Mutations in an antibody Fv against prefoldin subunit 4

The target was eukaryotic prefoldin subunit 4: MQNARLLKKEDEVDVDVNWEDQQRINKFGRLNQRVHELEADIGRWQEELDNLEDASTEVLMADDDDALRFQIGEVFVMLPADEVEARIEALQEETEAKVTAAEAEIETLREALAELKVVLYGKFKNSINLEES

The starting Fv, numbered sequentially along each chain, was: VH: EVQLVESGAEVKKPGASVKVSCKASGYFSYTIRLTWVRQAPGQGLEWMGWIYPLTGKTNYAQRLQGRVTMTTDTSTSTAYMELRSLRSDDTAVYYCARDQRGGGPIRPRYLDPWGQGTLVTVSS VL: DIQMTQSPSSLSASVGDRVTITCRASQSIAILLNWYQQKPGKAPKLLISAASTLHSGVPSRFSGSGSGTDFTLTISSLQPDDFATYYCQQVLQTPRTFGQGTKLEIK

The two are predicted to dock like this:
Amino acid sequence: MQNARLLKKEDEVDVDVNWEDQQRINKFGRLNQRVHELEADIGRWQEELDNLEDASTEVLMADDDDALRFQIGEVFVMLPADEVEARIEALQEETEAKVTAAEAEIETLREALAELKVVLYGKFKNSINLEES
Amino acid sequence: EVQLVESGAEVKKPGASVKVSCKASGYFSYTIRLTWVRQAPGQGLEWMGWIYPLTGKTNYAQRLQGRVTMTTDTSTSTAYMELRSLRSDDTAVYYCARDQRGGGPIRPRYLDPWGQGTLVTVSS
Amino acid sequence: DIQMTQSPSSLSASVGDRVTITCRASQSIAILLNWYQQKPGKAPKLLISAASTLHSGVPSRFSGSGSGTDFTLTISSLQPDDFATYYCQQVLQTPRTFGQGTKLEIK
């Protein structure tokens, strides 16, 4: 969860940790966890996009006259091919927007994490480990 | 605008391995997929496979299964293609290319941009 | 695997000519076909995606048509910059195979 830690051995600098330092350490942990959560979400959305690409291909190869089975929630309904295509496109656009938004949030979070690293390493030097993985 | 810069030419002996790098001008994004394509001298283009750089998911051409490995180093924005057990017919220019979806209702994949290519020569 | 066959393998033409290159798929690929241009010593460049969609920055003298198994790339009035090798590629399924290429030379 929190990846920021104070080291305790021979490379340590003897400095006091004040309230503001503790808040920065806690913030680093929270932001880093949020990055990991967003990365997991993107992975699931990528898988969904790959599945939608396969579905789009199936619609393209289907007979023009055939109604196609399409899942809405837990049920399947029979829809014309052009309506299935439109619904697949809408789902692709929605999911791509989620990936793009999450990616933008990650970029903002990584900038904030980098700023925290500068401040914390500047004060604590080798007494702290700021692991982002 | 993304640019892809590949590593320099290599000369290898049969049975060796080669690892070609492809450095992107910016960070990889989760929407980016990279495709590797090779071209033997005087011949056409052969699709080798793709990788999603940030998740590591791959898909390889069946002809190359067991000999090819595609990887990434996200800290350097660099993708790698390793081909093992080289044969003389592996002599080719090896390209990386960004594999992206088009707009519109169908959204098929296409390759743009391409790296400049890496010549790998396999000779005894 | 889907085989892609281009015709002709090579072609000589003059500046100003109308040029037609064909690509045939071994099975229907709907409109899932791209066209690339490659000059000697350079990487390929995308010209057309989805059989007929002109890629950004590509001159309007290039056009594509076709669906199913038969596809055509047309250059309406050949320019000196157009002498190159042209490849089609199917993108229905893996492996995403290319045609063998059509070399367009100056006459």

Nothing was measured in the laboratory, and all structures and effects on binding are a model's predictions.

The VL R96W mutant was predicted to engage the target about as strongly as the starting design. Neither arginine nor tryptophan made a lasting contact from this CDR-L3 position. Elsewhere, VH Arg33 gained a salt bridge to target Asp50 and VH Lys57 lost one to target Glu47. The mutation was not kept.

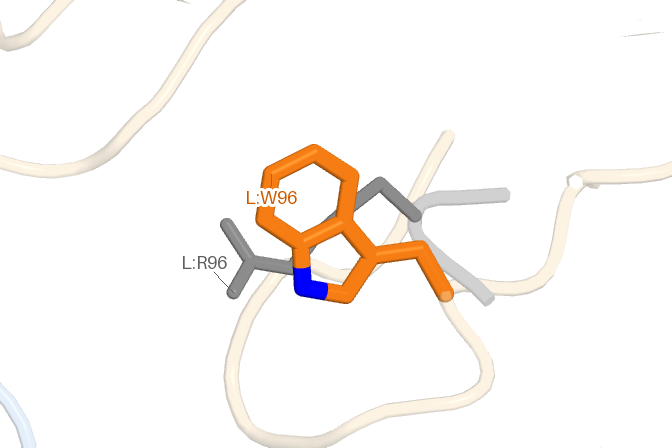
VL R96W, with the old side chain gray and the new one orange; target residues, blue in these close-ups, are too distant to appear here. Only one of the repeated predictions is pictured each time, with dashes for its possible hydrogen bonds; a bond that most other predictions lack is treated as absent in the text.

VL I29F also gave a binder of much the same predicted strength. Isoleucine at this CDR-L1 position only grazed target Met61, and the larger phenylalanine did no more. Contacts shifted elsewhere with no net benefit, and the starting design stayed in place.

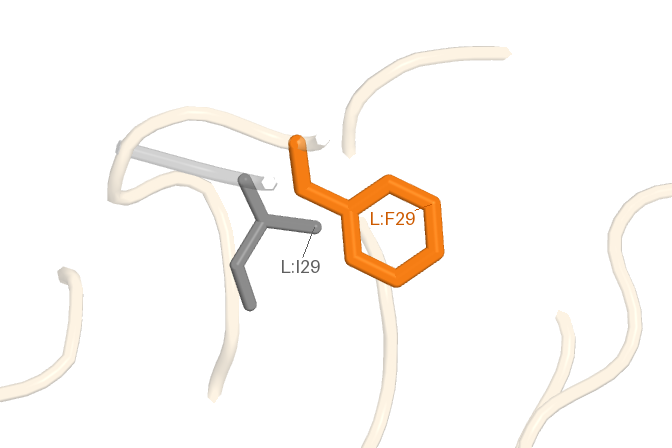
VL I29F, with no target residue near enough to draw.

The computed effect of VH T55V on binding was neutral. In CDR-H2, threonine brushed target Gln46, whereas the similarly sized valine brushed target Ile42. The lost hydroxyl apparently mattered little at so marginal a contact, and the mutation was set aside.

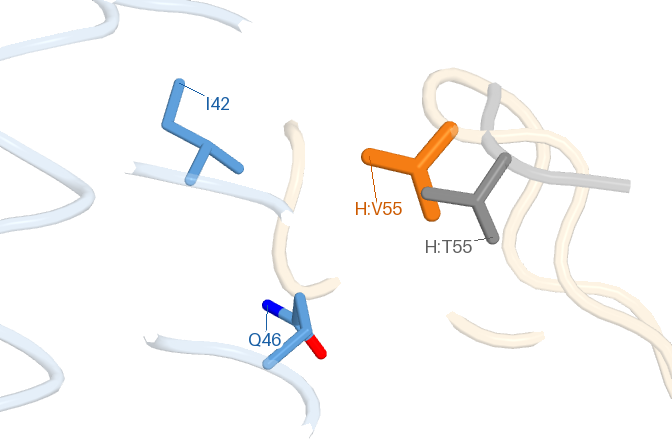
VH T55V with target Ile42 and Gln46.

The VH R109K mutant was expected to keep roughly the starting affinity. Arginine in CDR-H3 formed a salt bridge with target Glu53, which lysine preserved while also packing against that residue. Either positive side chain seemed to suit this acidic spot, and arginine stayed.

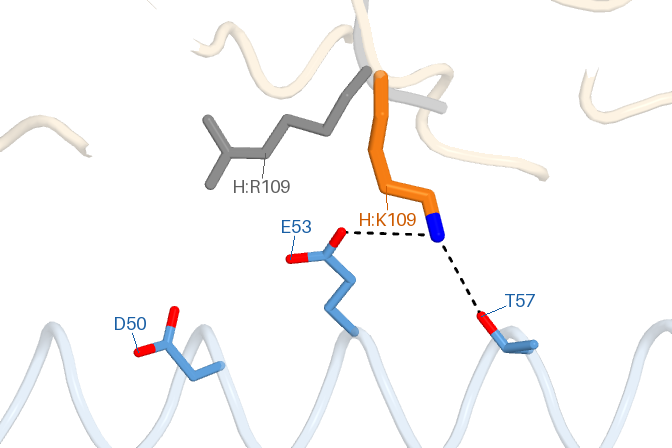
VH R109K with target Asp50, Glu53 and Thr57.

VL A30I was predicted to engage the target less strongly than the starting design and was dropped. The CDR-L1 alanine lay in light contact with target Leu60 and Met61. The mutant could not be placed reliably on the target, so a lack of room for the branched side chain is only a possible explanation.

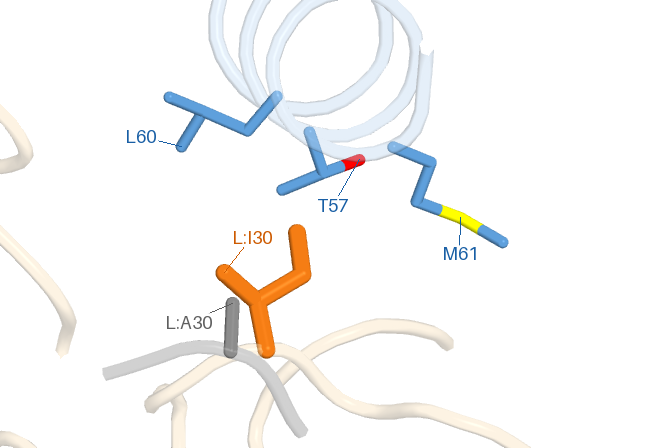
VL A30I with target Thr57, Leu60 and Met61.

With VL L92I, modelled binding was essentially unchanged. Leucine and isoleucine in CDR-L3 both rested against target Thr57 and Met61, suggesting that this nonpolar contact tolerated either shape. VL Ser28 also came to touch target Met61, without evident benefit, and leucine was retained.

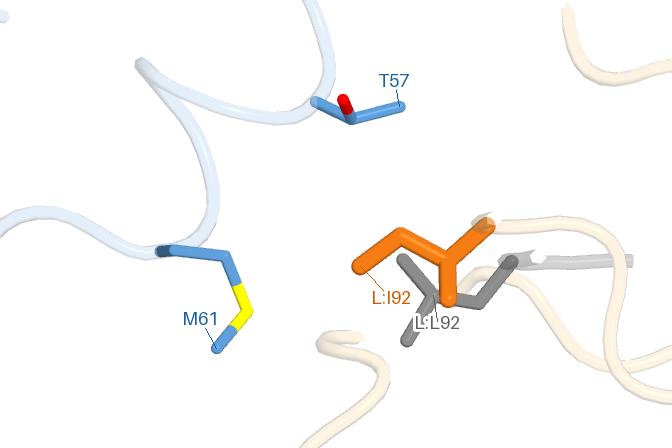
VL L92I with target Thr57 and Met61.

The predicted effect of VH I106M was likewise neutral. The CDR-H3 isoleucine packed against target Leu60. The longer, more flexible methionine kept that contact, reached target Ser56 and Glu85, and made a backbone hydrogen bond with target Glu89. Touching more of the target did not bring a better prediction, and the mutation was not adopted.

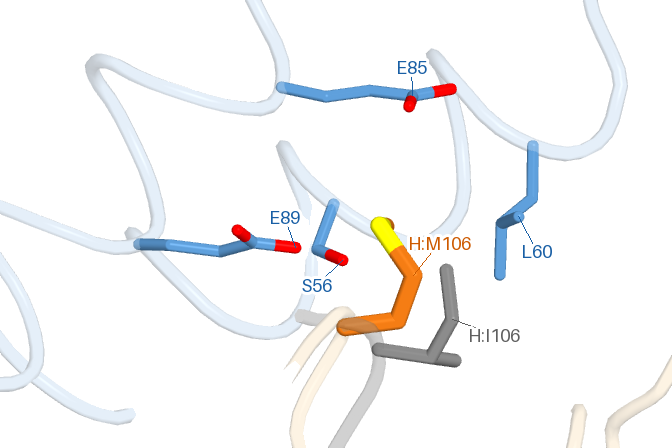
VH I106M with target Ser56, Leu60, Glu85 and Glu89.

The VL I29Y mutant was expected to hold about the starting affinity and was not kept. Tyrosine gave up isoleucine's faint contact with target Met61 and found no stable replacement. Together with the phenylalanine result, this suggested that the position contributed little directly.

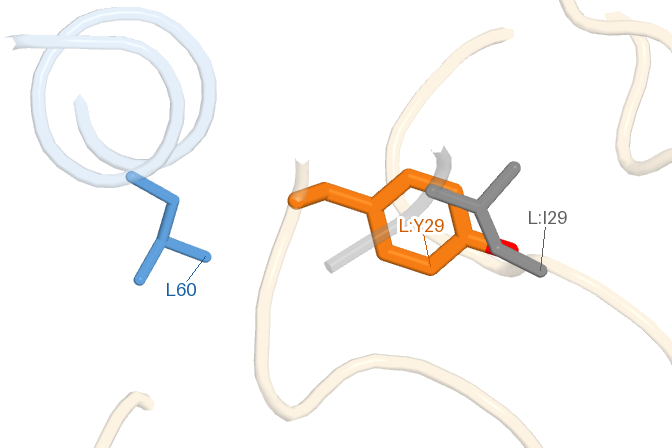
VL I29Y with target Leu60.

VH Y30I was predicted to engage the target more strongly than the starting design and became the best design so far. The CDR-H1 tyrosine had packed against target Ile42 and Glu103, with backbone hydrogen bonds to target Gln46 and Glu103. Isoleucine kept only the Ile42 and Gln46 contacts. However, VH Leu54 now settled against target Glu39 and Ile42, and VH Arg109 gained a salt bridge to target Asp50 as VH Lys57 lost its own. The smaller side chain may have let the neighboring loops seat better.

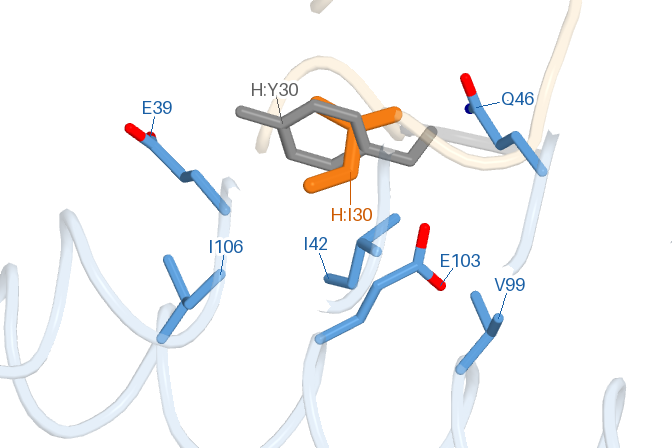
VH Y30I with target Glu39, Ile42, Gln46, Val99, Glu103 and Ile106.

Adding VH T31P gave a binder predicted to be far weaker than the best design so far, and it was rejected. The CDR-H1 threonine had packed against and hydrogen-bonded to target Glu103. Proline held no contact, and VL Leu92 also came away from target Met61. Proline has neither a hydroxyl nor a backbone NH and restricts loop shape, any of which could have contributed.

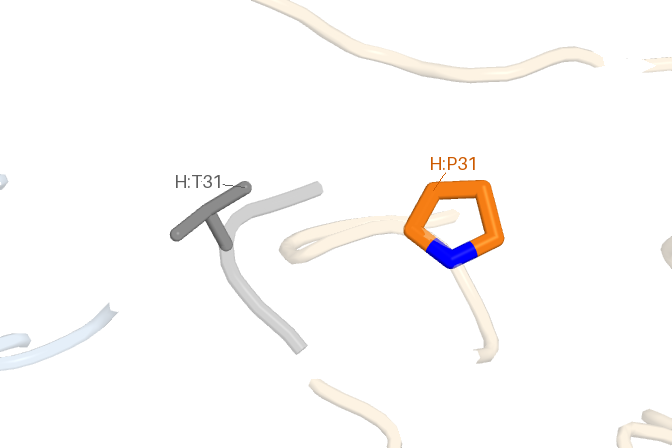
VH T31P, with the previous binder overlaid on the new pose and no target residue close enough to show.

The computed effect of VH Y52K was neutral relative to the best design so far. Tyrosine in CDR-H2 packed against target Asp50 and hydrogen-bonded to it, while lysine formed salt bridges with target Glu47 and Asp50. The charged amine appeared to be a fair substitute on this acidic patch, but tyrosine stayed.

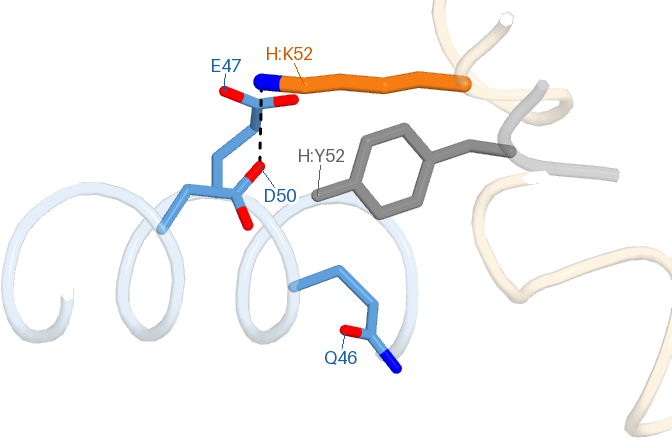
VH Y52K with target Gln46, Glu47 and Asp50.

The VH R109Q mutant was expected to lose affinity and was discarded. Arginine's salt bridges to target Asp50 and Glu53 gave way to a neutral hydrogen bond with Glu53, and a new salt bridge from VH Arg33 to that glutamate did not compensate. Since lysine had been tolerated earlier, positive charge was probably what this position needed.

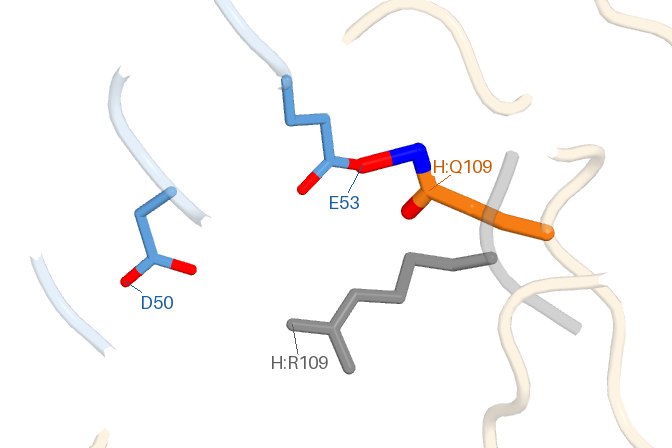
VH R109Q with target Asp50 and Glu53.

VH Y52R was predicted to engage the target about as strongly as the best design so far and was not kept. Arginine replaced tyrosine's hydrogen bond to target Asp50 with a salt bridge and lay against target Gln46. VH Lys57 also gained a salt bridge to Asp50, while VH Arg101 and VH Arg109 lost theirs, so the added charge may simply have changed which groups shared the aspartate.

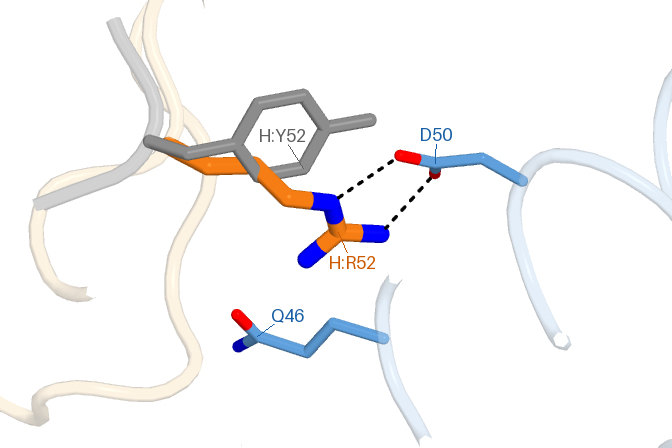
VH Y52R with target Gln46 and Asp50.

VH T58S gave a binder with stronger predicted binding and was carried forward alongside VH Y30I. Neither threonine nor serine at this CDR-H2 position had a stable contact with the target, but the adjacent VH Lys57 regained its salt bridge to target Asp50. Removing a methyl group may have eased the loop's fit, although the contacts do not establish the cause.

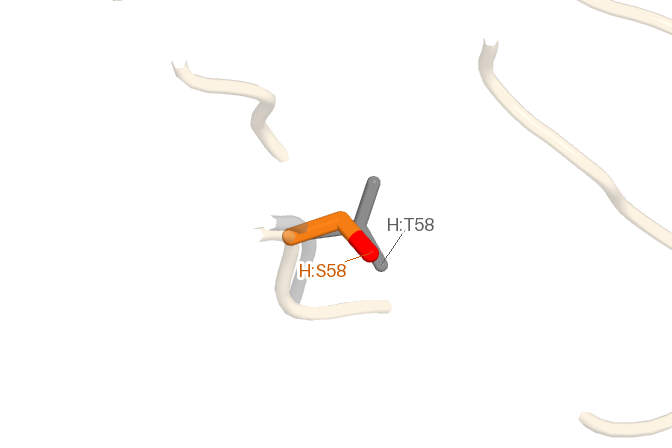
VH T58S, with no target residue within drawing distance.

The modelled effect of VH K57R on that double mutant was neutral. Arginine preserved the CDR-H2 lysine's salt bridge to target Asp50 and added packing against target Glu47, while VH Thr31 lost its hydrogen bond to target Glu103. The basic side chains seemed interchangeable here, and lysine was retained.

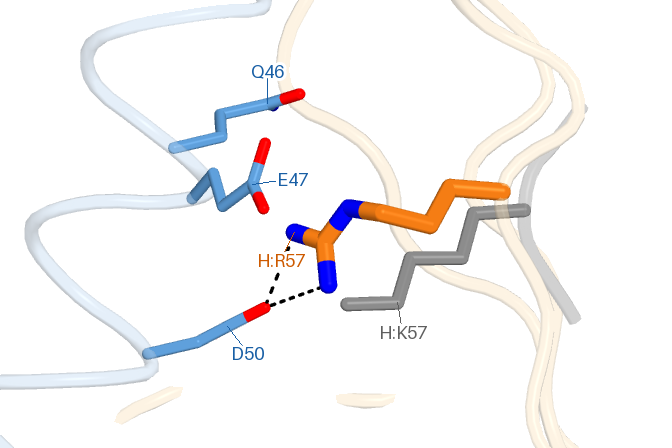
VH K57R with target Gln46, Glu47 and Asp50.

The VH P53M mutant was expected to gain affinity and became the best design so far. Neither proline nor methionine maintained a target contact from this CDR-H2 position. In the adjoining CDR-H1, however, the backbone of VH Phe28, Ser29 and Ile30 formed new hydrogen bonds with target Glu103, while VH Arg101 lost a salt bridge to target Asp50. The benefit was probably indirect, with altered loop packing presenting CDR-H1 more favorably to Glu103.

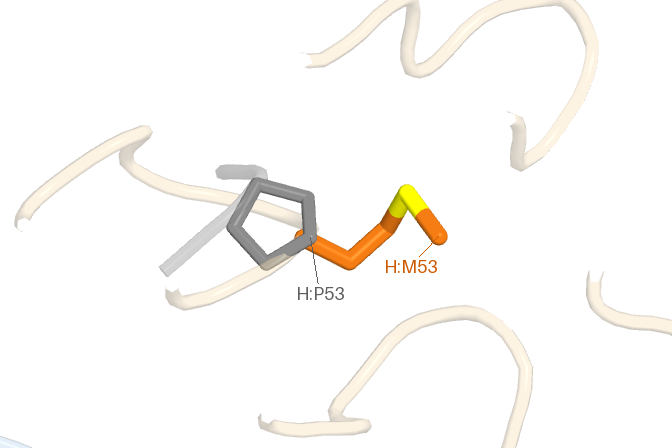
VH P53M, with no target residue close enough to draw.

VH Y52F was predicted to engage the target far less strongly than the best design so far and was rejected. Phenylalanine kept tyrosine's packing against target Gln46 but lost both the packing and the hydrogen bond at target Asp50. The backbone hydrogen bonds from VH residues 28 to 30 to target Glu103 also disappeared. Only a hydroxyl had been removed, and lysine and arginine had been tolerated in an earlier background, so a polar partner for Asp50 seemed to matter more than the ring.

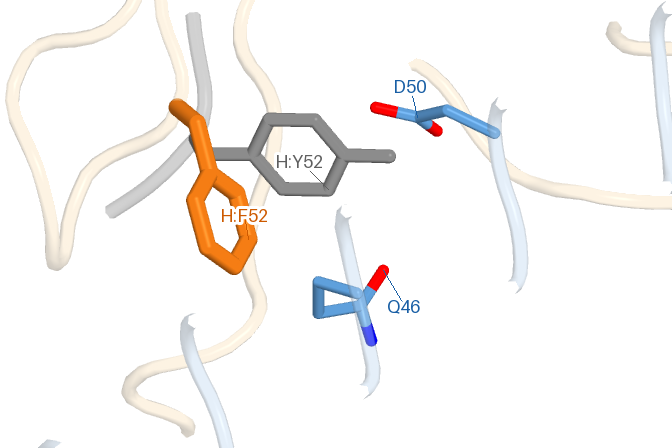
VH Y52F with target Gln46 and Asp50.

The best design overall carried VH Y30I, T58S and P53M, and was predicted to bind far better than the starting Fv, with a confidently modelled interface.

Its sequence was: VH: EVQLVESGAEVKKPGASVKVSCKASGYFSITIRLTWVRQAPGQGLEWMGWIYMLTGKSNYAQRLQGRVTMTTDTSTSTAYMELRSLRSDDTAVYYCARDQRGGGPIRPRYLDPWGQGTLVTVSS VL: DIQMTQSPSSLSASVGDRVTITCRASQSIAILLNWYQQKPGKAPKLLISAASTLHSGVPSRFSGSGSGTDFTLTISSLQPDDFATYYCQQVLQTPRTFGQGTKLEIK

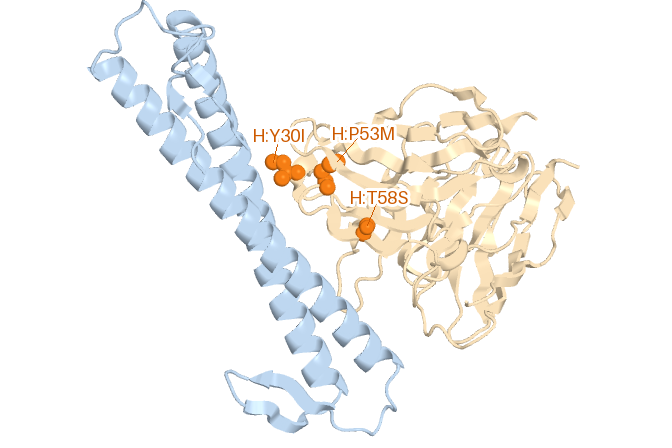
The final complex, with the target pale blue, the binder pale orange and the side chains that differ from the start as orange spheres.

On this helical, largely acidic site, the predictions favored hydrogen-bond donors and positive charges facing the carboxylates. Target Glu103 was held by the backbone of VH residues 28 to 30 and by VH Thr31. Target Asp50 called for a donor at VH 52, whether tyrosine, lysine or arginine, and shared with target Glu53 a preference for a basic residue at VH 109. In the final model, VH Lys57 paired with target Glu47, VH Arg101 with target Glu53 and Glu96, VH Arg107 with target Glu93 and Glu96, and VL Arg96 with target Glu53. The VH 101 and 107 arginines were never varied, and VL Arg96 had been dispensable in the starting design.

The predictions also favored modest nonpolar side chains around those polar contacts. Isoleucine was preferred to tyrosine at VH 30 and ended up against target Glu103, Ile106, Glu107 and Arg110, while VH Leu54 covered target Ile42. VH Ile106, VL Ala30 and VL Leu32 met target Leu60, and VL Leu92 met target Met61. Methionine at VH 53 and serine at VH 58 helped without steady target contacts of their own. The substitutions to avoid were proline at VH 31, phenylalanine at VH 52, neutral glutamine at VH 109 and the bulkier isoleucine at VL 30.